The only phenylalanine of the thiamine biosynthesis protein ThiS from Verrucomicrobiota lies on a strand that leads through a loop into a helix bearing acidic and small nonpolar side chains. This surface was the site considered here for a nanobody (VHH) binder. All structures, and all gains, losses and neutral effects, were computational estimates rather than measurements.

Target sequence: MTITLNGAKREFPGTLTLPDLLEAVGLGGKPVVVEHNQTALLPREIATTVVKDSDVIEIVQITAGG

Starting nanobody: QVQLQESGGGLVQPGGSLRLSCAASGFTISSHIMSWVRQAPEKGLEWVSTILSRGGSTYYKDSVKGRFTVSRDNAKNTLYLQMNSLKPEDAAQYYCARETQFEFPDAVGNIDLRGQGTQVTVSS

In silico complex, binder last:
Amino acid sequence: MTITLNGAKREFPGTLTLPDLLEAVGLGGKPVVVEHNQTALLPREIATTVVKDSDVIEIVQITAGG
Amino acid sequence: QVQLQESGGGLVQPGGSLRLSCAASGFTISSHIMSWVRQAPEKGLEWVSTILSRGGSTYYKDSVKGRFTVSRDNAKNTLYLQMNSLKPEDAAQYYCARETQFEFPDAVGNIDLRGQGTQVTVSS
Repeated sequence: MTITLNGAKREFPGTLTLPDLLEAVGLGGKPVVVEHNQTALLPREIATTVVKDSDVIEIVQITAGG
Repeated sequence: QVQLQESGGGLVQPGGSLRLSCAASGFTISSHIMSWVRQAPEKGLEWVSTILSRGGSTYYKDSVKGRFTVSRDNAKNTLYLQMNSLKPEDAAQYYCARETQFEFPDAVGNIDLRGQGTQVTVSS
């Protein structure tokens, strides 16, 4: 599976849930904002989204005080 | 000191089973991405399976899906690979590995800790 993540091509062994993608790139358990194929996701949508081949994903880590 | 030590390899006939163990010391395996990788003679290091830290989701190389199962025992701080229906192409030195990220095309490129390995030999 190949996706575009934050503007760069990334490759994974198969389909991943979005939580698994976050963990795979070192963002597991961290507060993030996710845009999946130009749609901003609500927190519960992040938990249930499956990442598919050719998806375009933008992830921004939320920092304290921001 | 931080270490991984694999065990449980051996000689088995085609169709047989082995269970590999990987004991971790100096860190907690449930807080890390953990993988099994293998190397056959005259071949590069090959990714076999990964278990993620938080949800414990597992991923497998296509050629081992349905035959191999990765798991961990957090109380023993030990990673396992149950290998069933072994084939001659599975013969290799198997390594337990800790990864900083889980990404292709080179899932072995993110290893920051690896054990000495345990040999699996499959012969008729």

Residues were numbered sequentially along each chain, not by an antibody scheme. Every substitution was made in the nanobody, and each variant was compared with the parent sequence, meaning the best design up to that point.

## Trial 1

The substitution p.Phe104Tyr added a hydroxyl to an aromatic ring in CDR3. The starting nanobody could not be placed reliably on ThiS, so Phe104 had no assignable contacts. When the change was introduced, predicted binding loosened. The variant also lacked a dependable placement, leaving the decline unexplained.

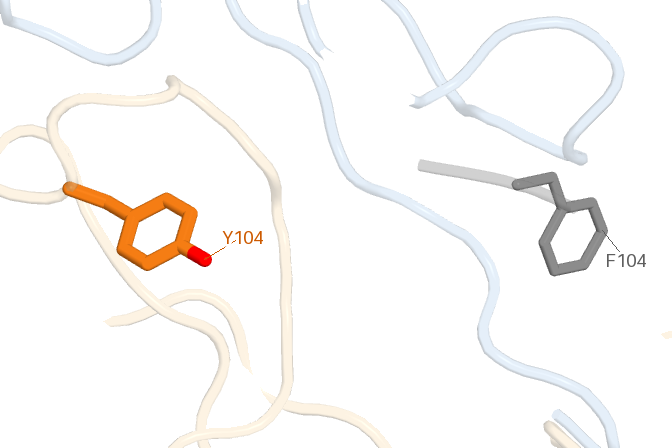
The p.Phe104Tyr site, with the old binder laid onto the new pose (old side chain gray, new orange; target residues are blue in close-ups, but none was near enough here). Dashes in these pictures mark polar contacts in a single prediction; the text follows the consensus of the predictions, so the two can differ.

## Trial 2

In p.Pro105Met, a flexible side chain replaced a CDR3 proline with no defined partners. With this change, binding was expected to be poorer. No credible binding mode emerged to suggest why.

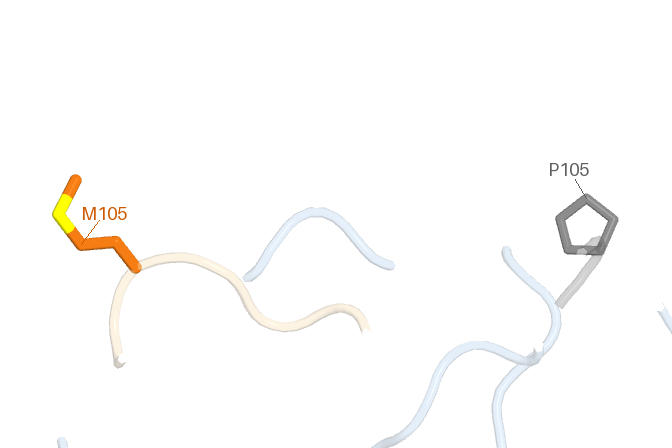
The p.Pro105Met site, with the old binder laid onto the new pose and no target residue in range.

## Trial 3

The CDR2 substitution p.Ser57Pro put a rigid ring in place of a serine whose contacts were unknown. It left the predicted interaction about the same. The placement stayed uncertain, and the parent sequence was kept.

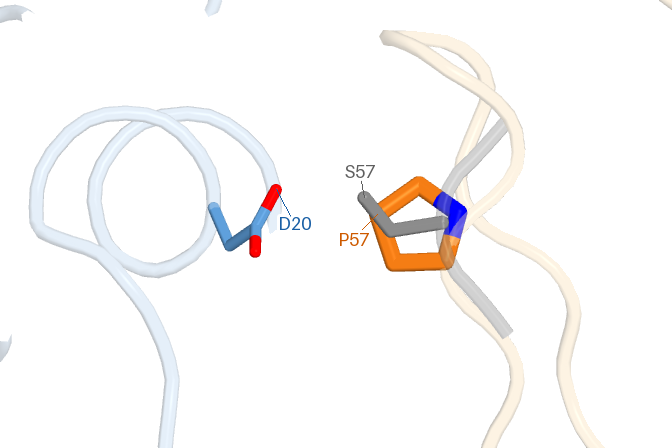
The p.Ser57Pro site with target Asp20.

## Trial 4

In CDR1, p.Ile33His exchanged an aliphatic residue, again without assignable contacts, for a polar ring. It appeared detrimental to modelled binding. The complex was too uncertain to interpret.

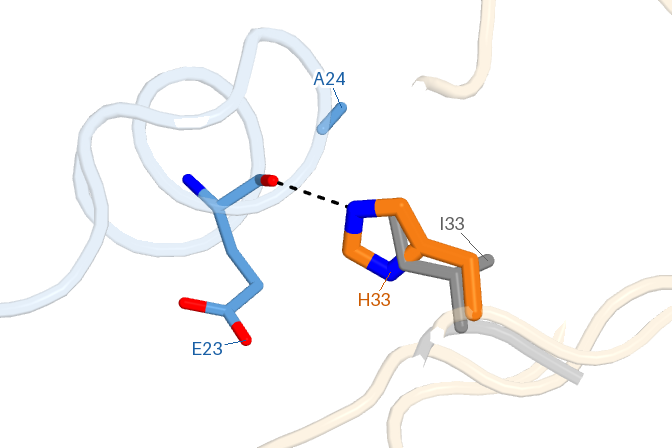
The p.Ile33His site with target Glu23 and Ala24.

## Trial 5

Two CDR2 substitutions, p.Leu52Phe and p.Ser57Thr, were made together at positions with no established partners. Their introduction gave far tighter predicted binding, and the variant became the parent sequence.

The nanobody now had a well-defined position. Its Phe52 lay against Asp20, Glu23 and Ala24 of the target helix. Its Thr57 touched target Leu16 and Asp20 and hydrogen-bonded to Asp20 through both backbone and side chain. The broad ring plausibly covered more helix, while threonine offered a methyl group alongside its hydroxyl, but this trial did not separate their contributions.

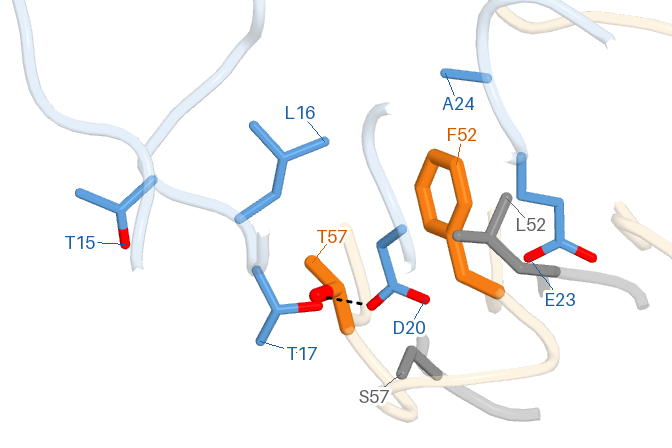
The p.Leu52Phe and p.Ser57Thr sites with target Thr15, Leu16, Thr17, Asp20, Glu23 and Ala24.

## Trial 6

The substitution p.Arg54Ala shortened a CDR2 residue whose only contact was a backbone hydrogen bond to target Asp20. Binding was predicted to be better, and the change was carried forward.

Ala54 rested on target Pro19, and its backbone bonded to both Asp20 and Glu23. Nanobody Trp47 also gained contact with target Pro13. Arginine had formed no salt bridge despite the nearby acids, and a methyl group probably fitted the helix more closely.

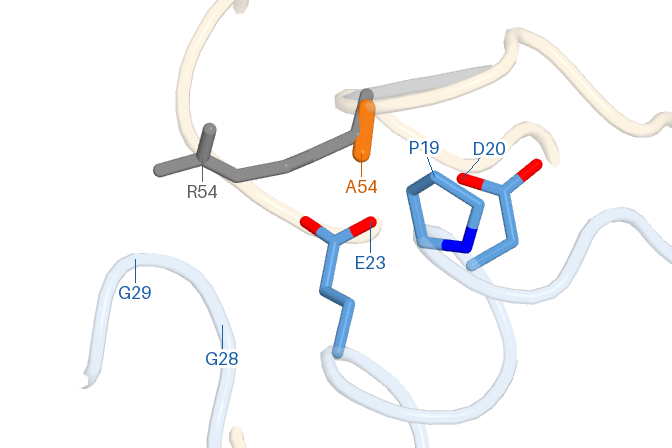
The p.Arg54Ala site with target Pro19, Asp20, Glu23, Gly28 and Gly29.

## Trial 7

This trial combined p.Ser31Glu in CDR1 with p.Ala54Gly in CDR2. Ser31 had only grazed target Glu23, whereas Ala54 had contacted Pro19 and bonded to Asp20 and Glu23. The pair weakened the computed interaction and was discarded.

Gly54 kept the backbone bonds but lost target Pro19, and Glu31 remained at the fringe of target Glu23. Lost packing, greater loop flexibility or repulsion between the glutamates could each have contributed.

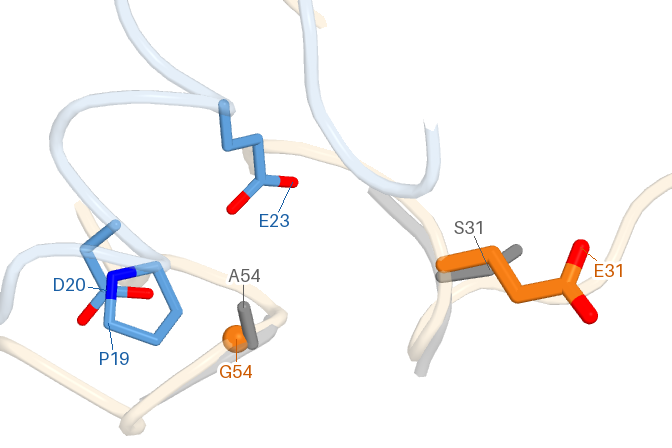
The p.Ser31Glu and p.Ala54Gly sites with target Pro19, Asp20 and Glu23.

## Trial 8

In CDR2, p.Ser53Gly replaced a serine that hydrogen-bonded to target Glu23 through both hydroxyl and backbone. It appeared beneficial to predicted binding and entered the parent sequence.

Gly53 retained the backbone bond, and neighbouring Ala54 gained packing against target Glu23. Nanobody Trp47 and Gln101 lost their contacts with target Pro13 and Gly26, respectively. Glycine may have let the loop settle against the helix well enough to outweigh these losses and that of the hydroxyl bond.

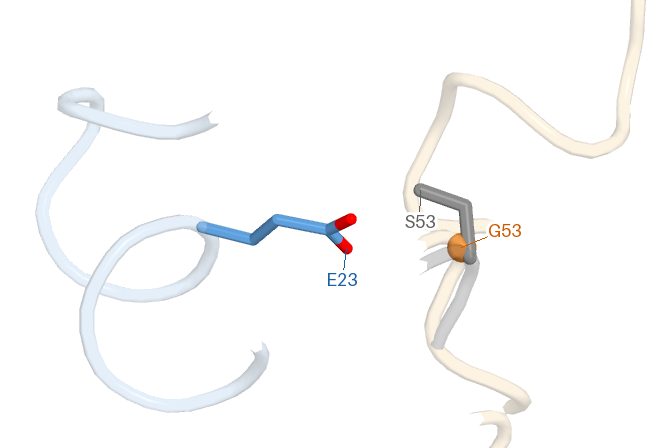
The p.Ser53Gly site with target Glu23.

## Trial 9

The reversion p.Ala54Arg replaced the CDR2 alanine that touched target Pro19 and Glu23 and made backbone bonds to Asp20 and Glu23. With arginine reintroduced, modelled binding was looser.

Arg54 kept both interactions with target Glu23 but lost those with Pro19 and Asp20. As in trial 6, a compact fit seemed to matter more than complementary charge.

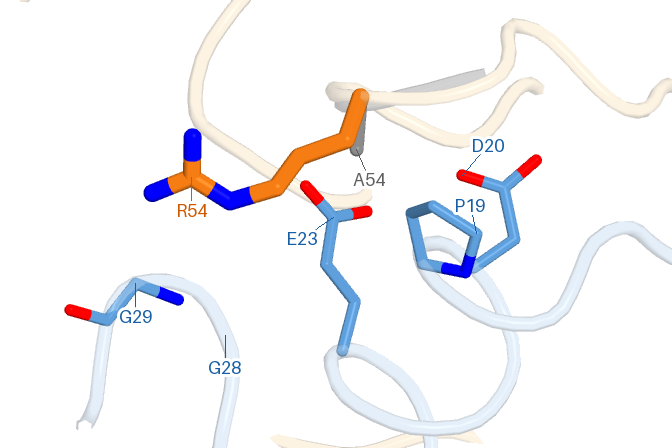
The p.Ala54Arg site with target Pro19, Asp20, Glu23, Gly28 and Gly29.

## Trial 10

The CDR3 substitution p.Gln101Thr shortened a residue lying against target Val25. Binding was expected to be comparable, and glutamine was retained. Thr101 touched target Ala24 instead, apparently trading one small nonpolar contact for another.

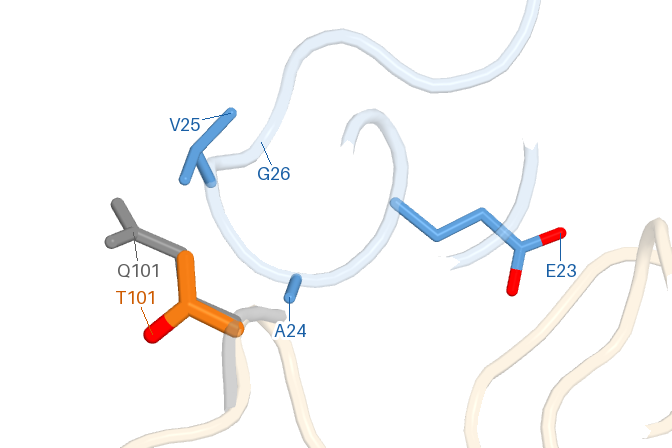
The p.Gln101Thr site with target Glu23, Ala24, Val25 and Gly26.

## Trial 11

The substitution p.Phe104Tyr recurred, now in a parent sequence whose CDR3 ring covered target Glu11, Phe12 and Pro13. It left the predicted interaction essentially unchanged and was not adopted. Tyr104 had the same partners, suggesting that in this background the ring did the work and the hydroxyl added little.

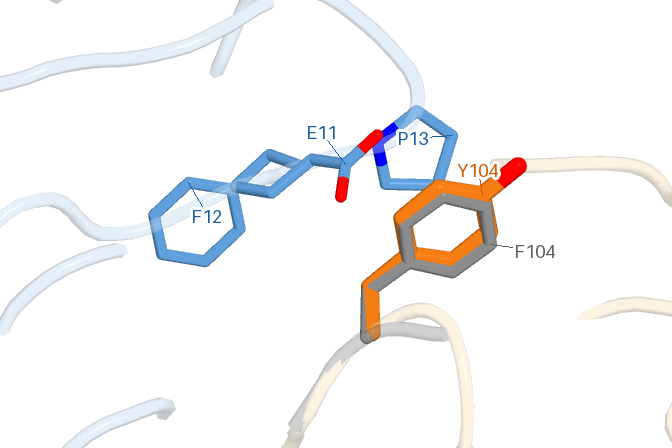
The p.Phe104Tyr site with target Glu11, Phe12 and Pro13.

## Trial 12

Here p.Ile33His in CDR1 accompanied p.Phe52Lys in CDR2. Ile33 had contacted target Glu23, and Phe52 had rested on target Asp20 and Ala24. The combination appeared severely detrimental to computed binding.

The nanobody could no longer be placed reliably. Removing nonpolar cover from the helix was a plausible cause, despite lysine's favorable charge, but neither substitution could be blamed individually.

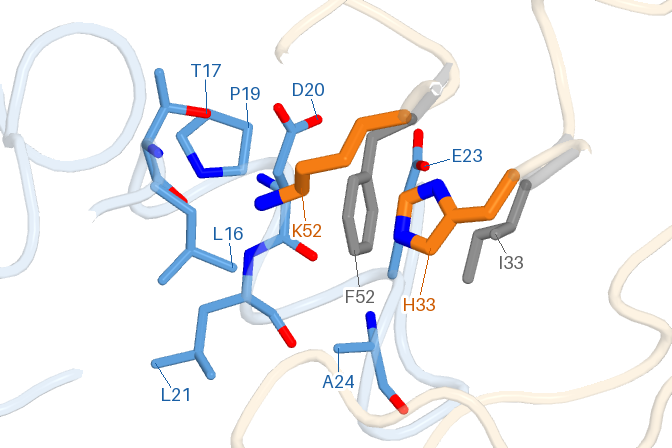
The p.Ile33His and p.Phe52Lys variant laid onto the earlier pose, with target residues including Asp20, Glu23 and Ala24.

## Trial 13

This trial paired p.Thr57Ser in CDR2 with p.Phe104Tyr in CDR3. Thr57 had touched target Leu16 and both packed against and bonded to Asp20, while Phe104 had covered target Glu11 to Pro13. Introducing both gave much looser predicted binding.

No dependable binding mode remained. Because p.Phe104Tyr alone was neutral in the same parent sequence, p.Thr57Ser was the likelier cause, although a joint effect was possible. Serine keeps the hydroxyl, so threonine's methyl group probably mattered for packing or for orienting the hydrogen bond.

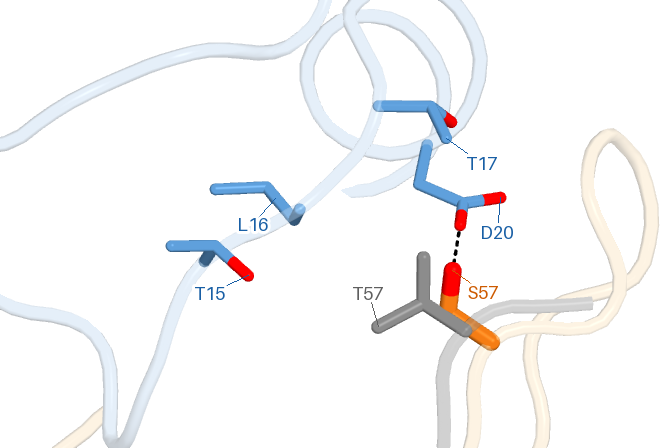
The p.Thr57Ser site with target Thr15, Leu16, Thr17 and Asp20.

## Trial 14

The substitutions p.Ile33Leu and p.Gly56Tyr altered a CDR1 residue touching target Glu23 and a CDR2 glycine whose backbone bonded to target Asp20. With both made, binding was predicted to be far poorer.

Both contacts persisted, and Leu33 added a backbone bond to target Glu23. Nanobody Phe52 gained target Leu16, while Ala54 lost its packing against Glu23. These shifts did not explain so large a decline. Strain from replacing a loop glycine was possible, but neither change was tested alone.

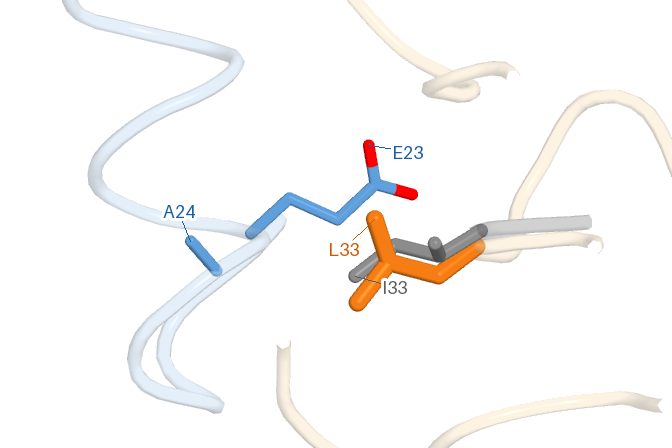
The p.Ile33Leu site with target Glu23 and Ala24.

## Trial 15

In CDR2, p.Thr57Arg placed a long, positive side chain where threonine had engaged target Leu16 and Asp20. It greatly weakened the modelled interaction.

Arg57 touched target Thr17 and Asp20 and formed a salt bridge with the latter, but threonine's hydrogen bonds and Leu16 contact were gone. Nanobody Ala54 lost its packing against target Pro19 and Glu23 and its bond to Asp20. New contacts from nanobody Phe52 to Glu23 and Tyr59 to Leu16 did not compensate. Accommodating arginine probably displaced the closely fitted loop.

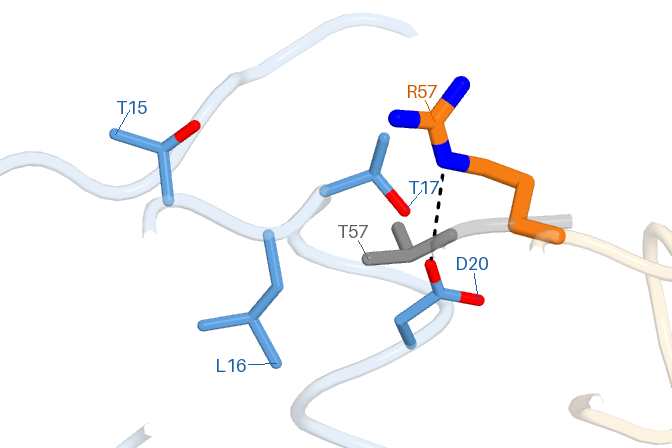
The p.Thr57Arg site with target Thr15, Leu16, Thr17 and Asp20.

## Trial 16

The CDR3 substitution p.Phe104Leu replaced the ring over target Glu11, Phe12 and Pro13 with a branched aliphatic group. It appeared detrimental to predicted binding.

Leu104 reached the same residues, although nanobody Ala54 no longer packed against target Glu23. Since tyrosine was tolerated in this parent sequence, a flat ring probably suited the phenylalanine and proline surface better.

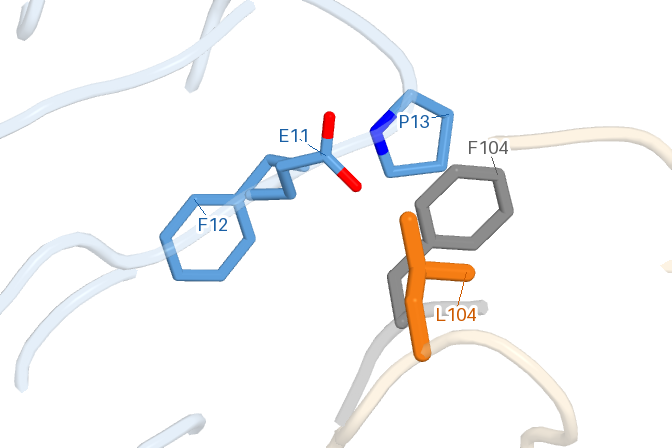
The p.Phe104Leu site with target Glu11, Phe12 and Pro13.

## Trial 17

In CDR3, p.Phe102Glu replaced a residue that lay against target Phe12, Pro13 and Ala24, with its backbone bonded to Arg10 and to the Ala24 backbone. Once glutamate was introduced, computed binding was far looser.

The variant had no reliable placement. A carboxylate was presumably a poor match for the nonpolar patch that the ring had covered.

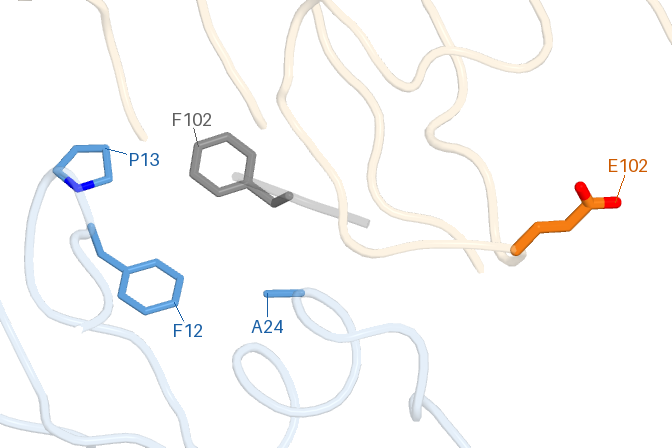
The p.Phe102Glu variant laid onto the earlier pose, with target Phe12, Pro13 and Ala24.

## Final design and target preferences

The best design arose in trial 8 and carried p.Leu52Phe, p.Ser53Gly, p.Arg54Ala and p.Ser57Thr, all in CDR2. It was predicted to bind far better than the starting nanobody, with a confidently modelled interface.

Final nanobody: QVQLQESGGGLVQPGGSLRLSCAASGFTISSHIMSWVRQAPEKGLEWVSTIFGAGGTTYYKDSVKGRFTVSRDNAKNTLYLQMNSLKPEDAAQYYCARETQFEFPDAVGNIDLRGQGTQVTVSS

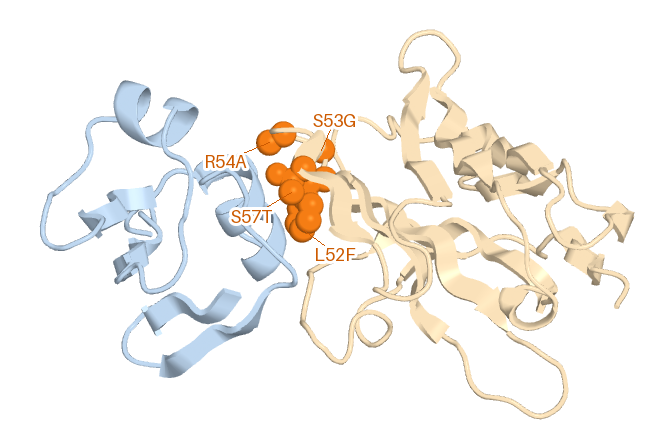
The whole final complex, with the target pale blue, the binder pale orange and side chains differing from the start as orange spheres.

The predictions favored a compact CDR2 whose backbone, from Gly53 to Thr57, hydrogen-bonded to target Asp20 and Glu23. The preferred nanobody residues were glycine at 53, alanine at 54 against target Pro19, and threonine at 57 between target Leu16 and Asp20. Nanobody Phe52 and Ile33 supplied nonpolar cover for the helix, although their individual roles in this interface, like that of Gly56, were not isolated.

On the target's Phe12 and Pro13 surface, the predictions favored aromatic side chains: phenylalanine at nanobody position 102, and phenylalanine or tyrosine at 104. Nanobody Tyr59 also covered this region and bonded to the backbone of target Gly14 and Thr15, but was never varied. Position 101 accepted glutamine or threonine.

The predictions disfavored arginine at nanobody position 54 or 57, serine at 57, glutamate at 102 and leucine at 104, as well as the combinations containing Lys52, Gly54 or Tyr56. Although the target helix was acidic, backbone hydrogen bonds and close nonpolar packing served modelled binding better than added positive charge.